Interviewer: The target is a bacterial FAS1-like dehydratase domain-containing protein: MLGDNIIGRKYESDYEVSYEKVKEYVRVLDDQNPHYTDREFVKSLDGGHPYAPPTFAAIYCQPAMNHLYFDPEFSKLVPRLVHGEQEYHFHEPVRAGDKIHTIAVIDNNYTKTNQAGKVHRIFEIRTTSSNQDGQTVCTGLYTLVIRGE

The starting nanobody is: QVQLVESGGGLVQAGGSLRLACIASGRLRPSAFMAWFRQAPGKEREFVAAIDWFLDYPYYGESVKGRFTISRDNAKNTVYLQMNRLKPEDTAVYFCAAVQVPPGPFVGPDSFEFWGQGTQVTVSS

This is the structural model for those sequences.
């Protein structure tokens, strides 16, 4: 079956959390949702090592997920991607200066048939992100739905 | 709205190096992806390398990993592809591509909105 031979493959990345990227990320969030910005966080930017918002997980997990999307066995499916969800569980906080290692694993690959008789393929990808001290900062579940032809 | 111009292609002997440049005219959004693809005669367009503009994070195809380096210069709105230890099988037309706001996961050639005209790279034995 399409994509069956990539179950269990690991896609890894290392991401250094820079002060400037945290600052830019916060500005993007503020532009899109003015009530999201934590005022104490904004003040902490002058302190040199601010905490990243928990949703910064979308930033440091993305390189591992992109390695998955570039895998030839998976990349040929991506044009039919019709739905994507991500769910995160946050653990230790993340600060500027942290080095985050993320491992993404495709845990499941199954099909569903809709009422029109079309087969959709579902991939479930789990991520685990750890800091330089080996502490888990985030775990995630990505659910990707690939439309049948 | 965004125009891409490649340069740096040419003829080189196996084991040699070339540096391609792609200059974007127009404003790139922070969410942009820029990429290099290549196409040899009779083959499908192949992903070579990409860079996530916001993350400043590179991605490589398996056939070029360790030999090619993609980088960017924000001030010049330019992406470079440093190609080292070139092999005859690297012979292809190299295309620069960009997308301003990926609607979802980064994907193959069909996901990119803007394309350069291509630059020929020929690696002789």
């Amino acid at each position: 079956m399409l994509g069956d031979n990539i179950i269990g493959r690991k896609y890894e990345s290392d991401y250094e959390v820079s002060y400037e990227k945290v600052k830019e990320y916060v500005r993007v969030l503020d532009d899109q949702n003015p009530h999201y910005t934590d005022r104490e966080f904004v003040k902490s930017l002058d302190g040199g090592h601010p905490y990243a918002p928990p949703t910064f997980a979308a930033i440091y997990c993305q390189p591992a997920m992109n390695h998955l999307y570039f895998d030839p066995e998976f990349s040929k499916l991506v044009p039919r991607l019709v739905h994507g969800e991500q769910e995160y569980h946050f653990h230790e906080p993340v600060r500027a200066g942290d080095k985050i290692h993320t491992i993404a694993v495709i845990d499941n690959n199954y099909t569903k048939t809709n009422q029109a008789g079309k087969v959709h393929r579902i991939f479930e990808i789990r991520t685990t992100s750890s800091n330089q001290d080996g502490q888990t900062v985030c775990t995630g579940l990505y659910t990707l739905v690939i439309r049948g032809e | 709205q965004v125009q891409l111009v490649e340069s740096g292609g040419g003829l080189v002997q196996a084991g040699g190096s070339l540096r391609l440049a792609c200059i974007a005219s127009g404003r790139l959004r922070p969410s942009a992806f820029m990429a290099w693809f290549r196409q040899a005669p009779g083959k499908e367009r192949e992903f070579v390398a990409a860079i996530d503009w916001f993350l400043d994070y590179p991605y490589y195809g398996e056939s070029v990993k360790g030999r090619f380096t993609i980088s960017r210069d924000n001030a010049k709105n330019t992406v470079y592809l440093q190609m080292n230890r070139l092999k005859p099988e690297d012979t292809a037309v190299y295309f620069c591509a960009a997308v301003q706001v990926p609607p979802g996961p980064f994907v193959g050639p069909d996901s990119f909105e803007f394309w350069g005209q291509g630059t020929q790279v020929t690696v002789s034995s």

Designer: Every structure and binding effect discussed here is inferred by computation, not measured.

Interviewer: Numbering each chain sequentially, what does D52E+Y57K do in the binder's CDR2?

Designer: The starting design has no reliable pose, so neither original residue has known partners. Computed binding goes down, and the variant cannot be placed reliably either. It lengthens an acid and trades a ring for a positive charge, but I cannot separate those effects.

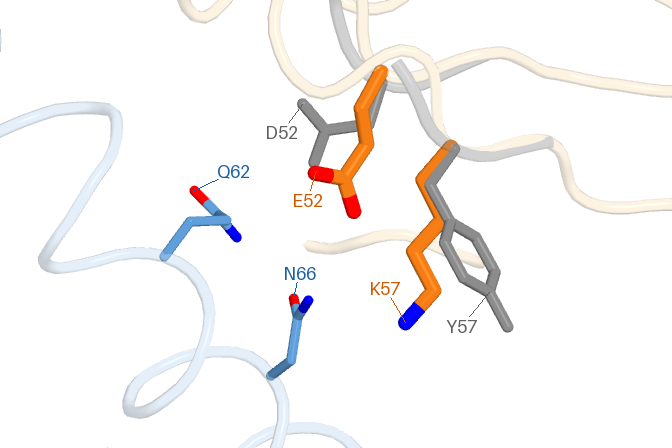
D52E+Y57K near target Q62 and N66, with the old binder laid onto the new pose, old side chains gray, new ones orange and target residues blue. Only one of the repeated predictions is pictured each time, with dashes for its possible hydrogen bonds; the description keeps to bonds found in a majority of the models.

Interviewer: What about Y57F, which keeps the ring?

Designer: This removes only the hydroxyl of Y57, whose contacts are unknown. It is predicted to be damaging. The pose stays uncertain and offers no explanation.

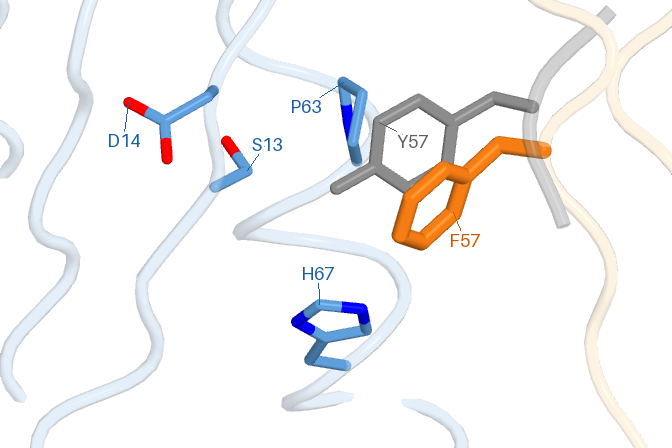
Y57F beside target S13, D14, P63 and H67.

Interviewer: And D52E by itself?

Designer: D52, with no assignable partner, gains a methylene and keeps its charge. Computed binding falls, again without a dependable pose. The longer acid is therefore unfavorable even without Y57K.

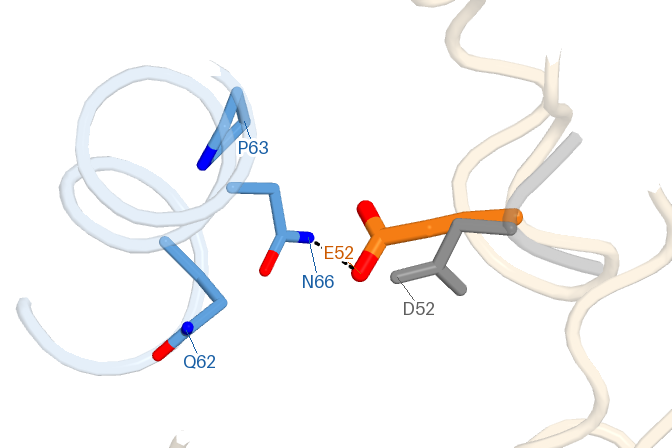
D52E beside target Q62, P63 and N66.

Interviewer: How does F33E fare in CDR1?

Designer: I cannot say what F33 touches in the starting design. Replacing its hydrophobic ring with an acid is predicted to be damaging, and no trustworthy contacts emerge to show why.

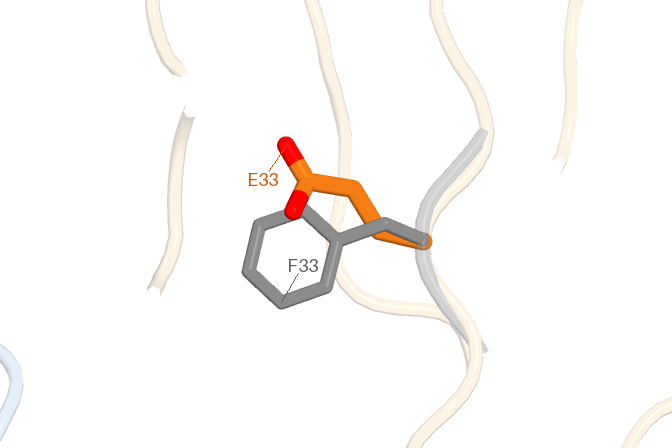
F33E, with the old binder laid onto the new pose and no target residue near enough to draw.

Interviewer: And F33M+D56E?

Designer: Neither F33 nor CDR2's D56 has established contacts. Computed binding goes down, and the placement remains unclear. Methionine is still hydrophobic and glutamate still acidic, so shape may matter at one or both positions.

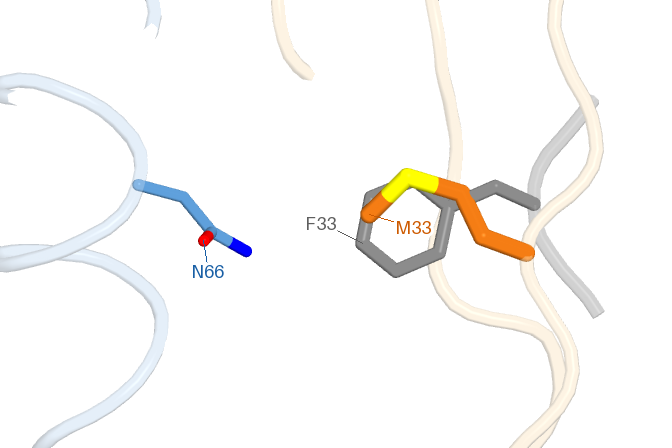
F33M beside target N66.

Interviewer: What happens with Y59R+P105S?

Designer: A CDR2 ring becomes a flexible cation, and a rigid CDR3 proline becomes a small polar residue. Their original partners are unknown. The pair is predicted to be damaging, with no settled pose to point to a cause.

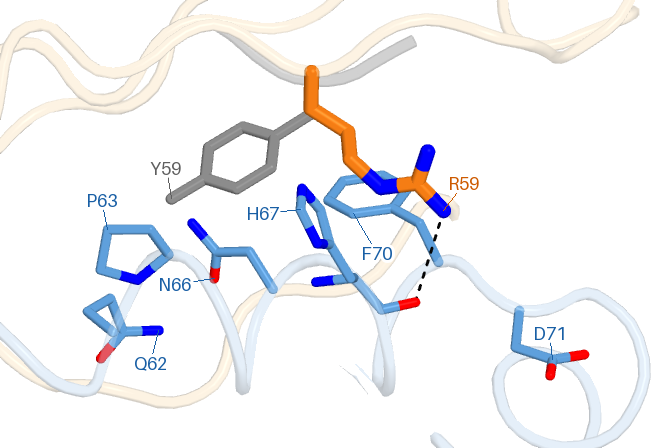
Y59R among target Q62, P63, N66, H67, F70 and D71.

Interviewer: And Y59V alone?

Designer: Y59, still without a defined place on the target, gives way to a short, branched side chain. Computed binding drops, and the pose is unresolved. Losing the tyrosine may be a cost shared with the previous variant. The starting sequence remains the best design so far.

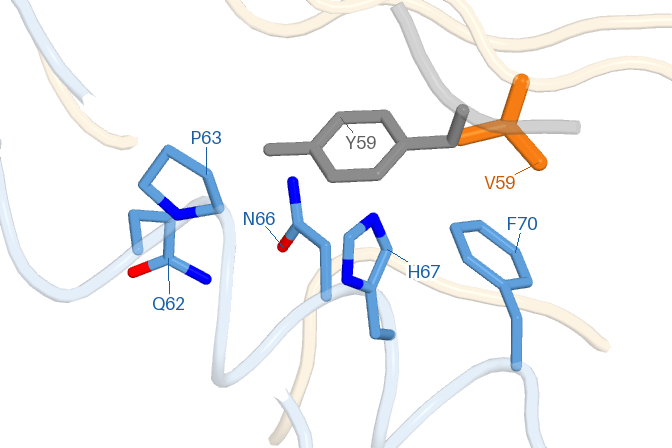
Y59V among target Q62, P63, N66, H67 and F70.

Interviewer: What does Y57F+P109L do?

Designer: Neither Y57 nor CDR3's P109 has contacts I can trust. Computed binding goes up sharply, making this the best design so far, and both substitutions carry forward.

There is now a credible pose. Binder F57 rests against target P63. Binder L109 lies against target F70, P72 and S75, and its backbone forms a hydrogen bond to S75. Because Y57F alone is unfavorable, P109L probably drives the gain, though it may need F57 alongside it. Leucine offers a larger hydrophobic side chain, and replacing proline both frees the backbone and restores an amide hydrogen.

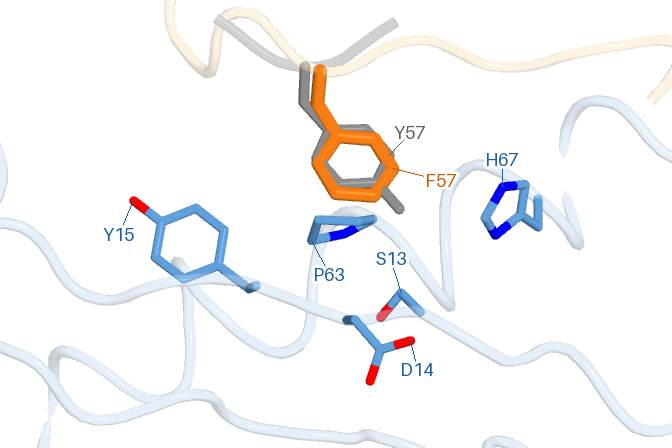
Y57F beside target S13, D14, Y15, P63 and H67.

Interviewer: From that design, what about D52Y+F106V?

Designer: Binder D52 only grazes target N66, while F106 in CDR3 sits against target Y69, L81 and H83. The combination is predicted to be strongly damaging. The binder adopts a different pose, with its Y52 against target Q62 and its V106 just reaching L81. Extra bulk at 52 might force the rearrangement, but either substitution could be responsible.

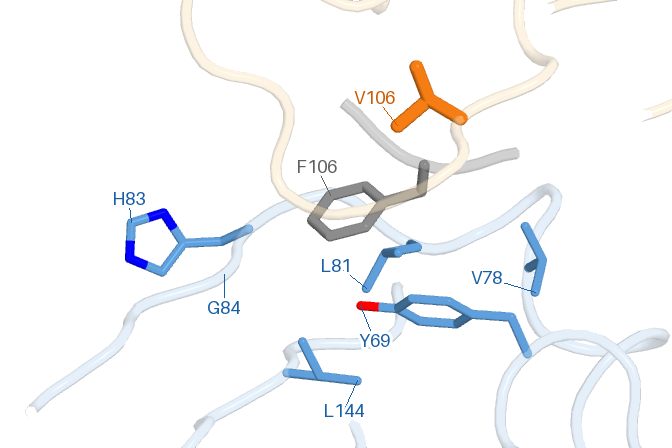
F106V among target Y69, V78, L81, H83, G84 and L144.

Interviewer: How about L55W in CDR2?

Designer: Binder L55 nestles against target Q62 and P63. With tryptophan, computed binding goes down steeply. W55 keeps only Q62, and the pose shifts. Binder R29, F54 and P105 pick up target V28, I59 and G84, respectively, but binder A50 loses target F70 and binder Y59 loses P63 and H67. The large ring seems to push the binder off a more favorable seat, and the new contacts do not compensate.

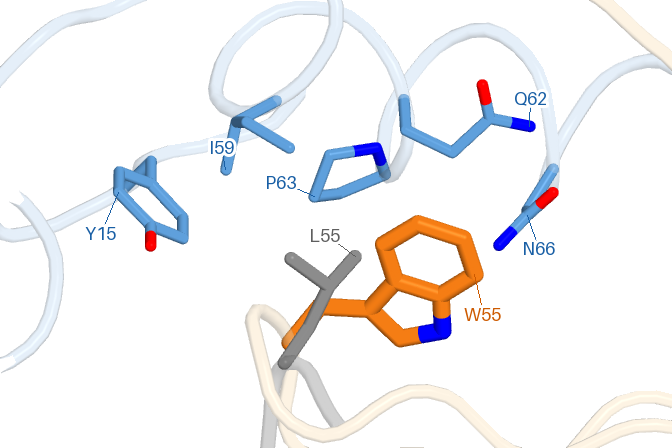
L55W among target Y15, I59, Q62, P63 and N66.

Interviewer: And Y59W+F106N?

Designer: In the best design so far, binder Y59 meets target P63, N66, H67 and F70 and hydrogen-bonds to N66. Binder F106 covers Y69, L81 and H83. This variant is predicted to be severely damaging and has no reliable pose. Tryptophan lacks tyrosine's hydroxyl and may be too wide, while polar asparagine may suit its largely hydrophobic surroundings poorly. Neither effect is isolated.

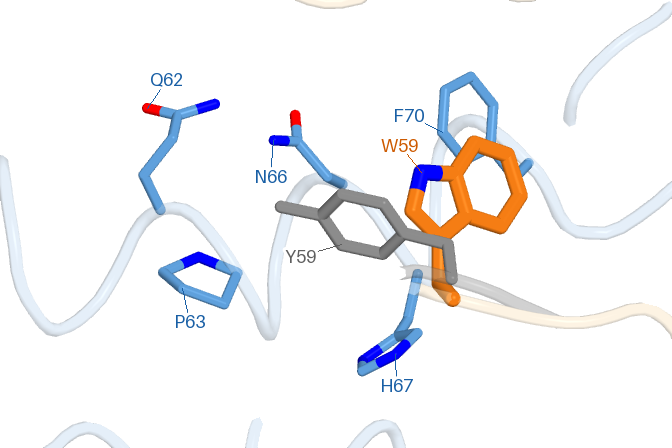
Y59W near target Q62, P63, N66, H67 and F70, with the variant laid onto the earlier design's pose.

Interviewer: What comes of L109P+D110S?

Designer: Binder L109 contacts target F70, P72 and S75, with its backbone bond to S75, whereas binder D110 merely brushes S75, K76 and P79. Computed binding falls a long way, and the pose becomes uncertain. That fits the idea that proline at 109 removes an anchor, although losing the neighboring acid may contribute.

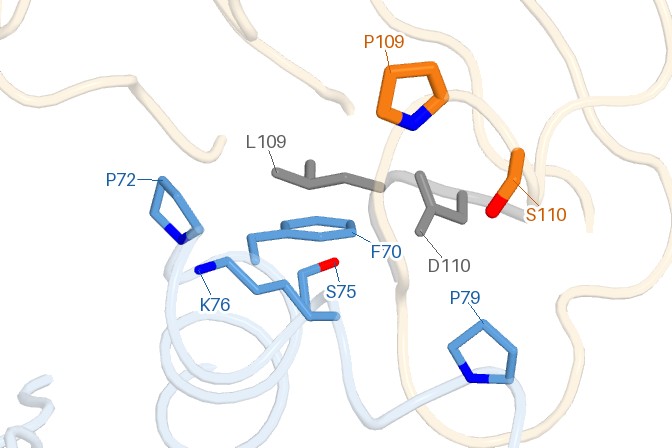
L109P+D110S near target F70, P72, S75, K76 and P79, with the variant laid onto the earlier design's pose.

Interviewer: What about F106A alone?

Designer: It removes the ring that lies on target Y69, L81 and H83. The substitution is predicted to be advantageous, and it joins Y57F+P109L in the best design so far.

Binder A106 still meets Y69, and its neighbor P105 gains contact with target L81 and V82. A smaller side chain probably lets the loop settle against the target's strand. Ring loss alone thus seems unlikely to explain the valine and asparagine variants. Their companion substitutions, or the shape and polarity of those side chains, may be the cause.

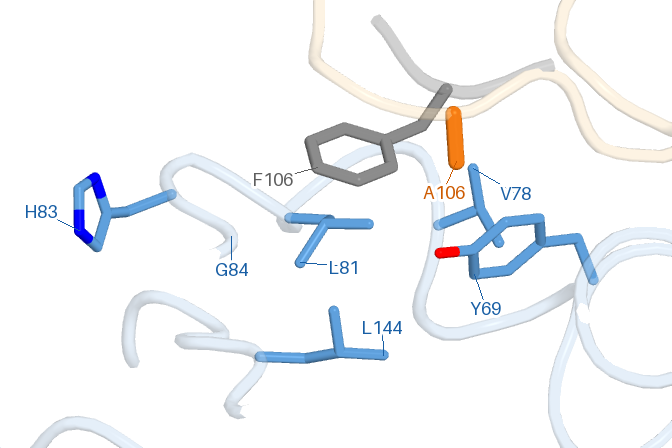
F106A among target Y69, V78, L81, H83, G84 and L144.

Interviewer: What does P30I do in CDR1?

Designer: P30 has no consistent contact with the target. Computed binding goes down markedly. Binder I30 only skims target V28, while binder P105 loses L81 and V82 and binder L109 loses P72. The proline may hold CDR1 in a shape that helps CDR3 sit on the target.

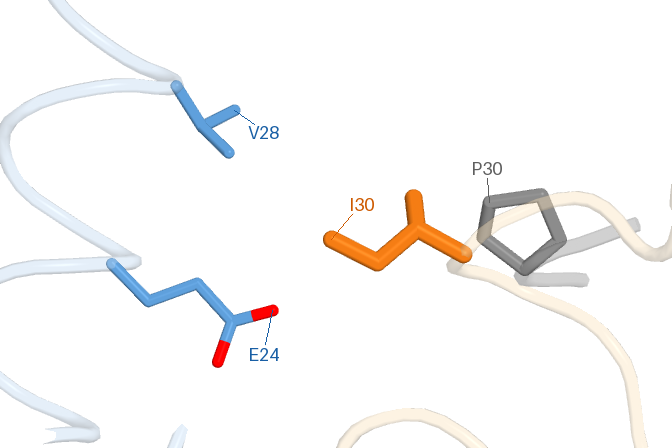
P30I near target E24 and V28.

Interviewer: And P103F+G108L in CDR3?

Designer: Binder P103 has no lasting target partner, and G108 lightly touches target Y69, F70, S75 and V78. The pair is predicted to be highly damaging, leaving no dependable pose. Leucine may not fit where glycine lies so near the target, or losing either proline's rigidity or glycine's flexibility may distort the loop.

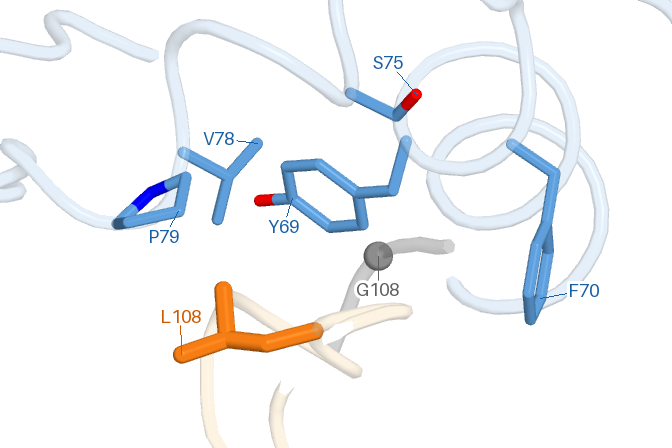
G108L among target Y69, F70, S75, V78 and P79.

Interviewer: Which design is best overall?

Designer: The one carrying Y57F+F106A+P109L. Its computed binding is far above that of the start, and its interface is modelled with moderate confidence. Its sequence is: QVQLVESGGGLVQAGGSLRLACIASGRLRPSAFMAWFRQAPGKEREFVAAIDWFLDFPYYGESVKGRFTISRDNAKNTVYLQMNRLKPEDTAVYFCAAVQVPPGPAVGLDSFEFWGQGTQVTVSS

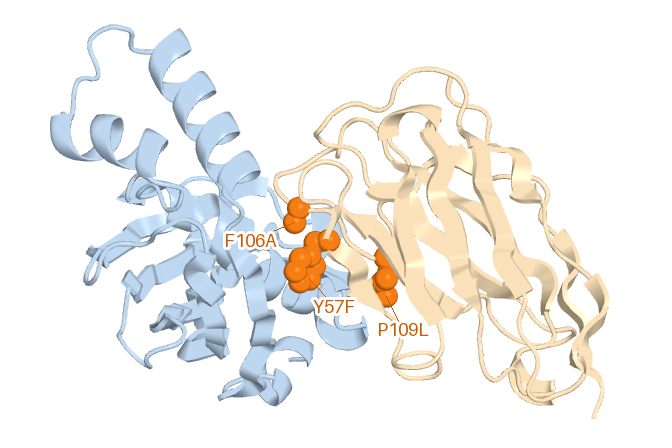
The whole final complex, with the target pale blue, the binder pale orange and side chains that differ from the start as orange spheres.

Interviewer: What does this target want from a binder?

Designer: The predictions favor hydrophobic cover around target F70, supplied by binder F33, A50, Y59, V107, L109 and F112. Leucine at 109 has the strongest support, combining side-chain packing with a backbone hydrogen bond to target S75.

Around target P63, they favor a medium-sized leucine at binder 55 and a tyrosine at 59 that hydrogen-bonds to target N66. Binder F57 meets target Y15 and P63, though it shows no benefit alone, and the backbone of binder F54 hydrogen-bonds to target K21. In CDR3, they favor a small alanine at 106 against target Y69, with binder P105 lying along target L81, V82 and H83.

They argue against proline at binder 109, tryptophan at 55 and isoleucine in place of P30. More tentatively, because the evidence comes from paired substitutions or uncertain poses, they favor keeping the binder's rings at 33 and 59 and avoiding added bulk at D52, P103 and G108.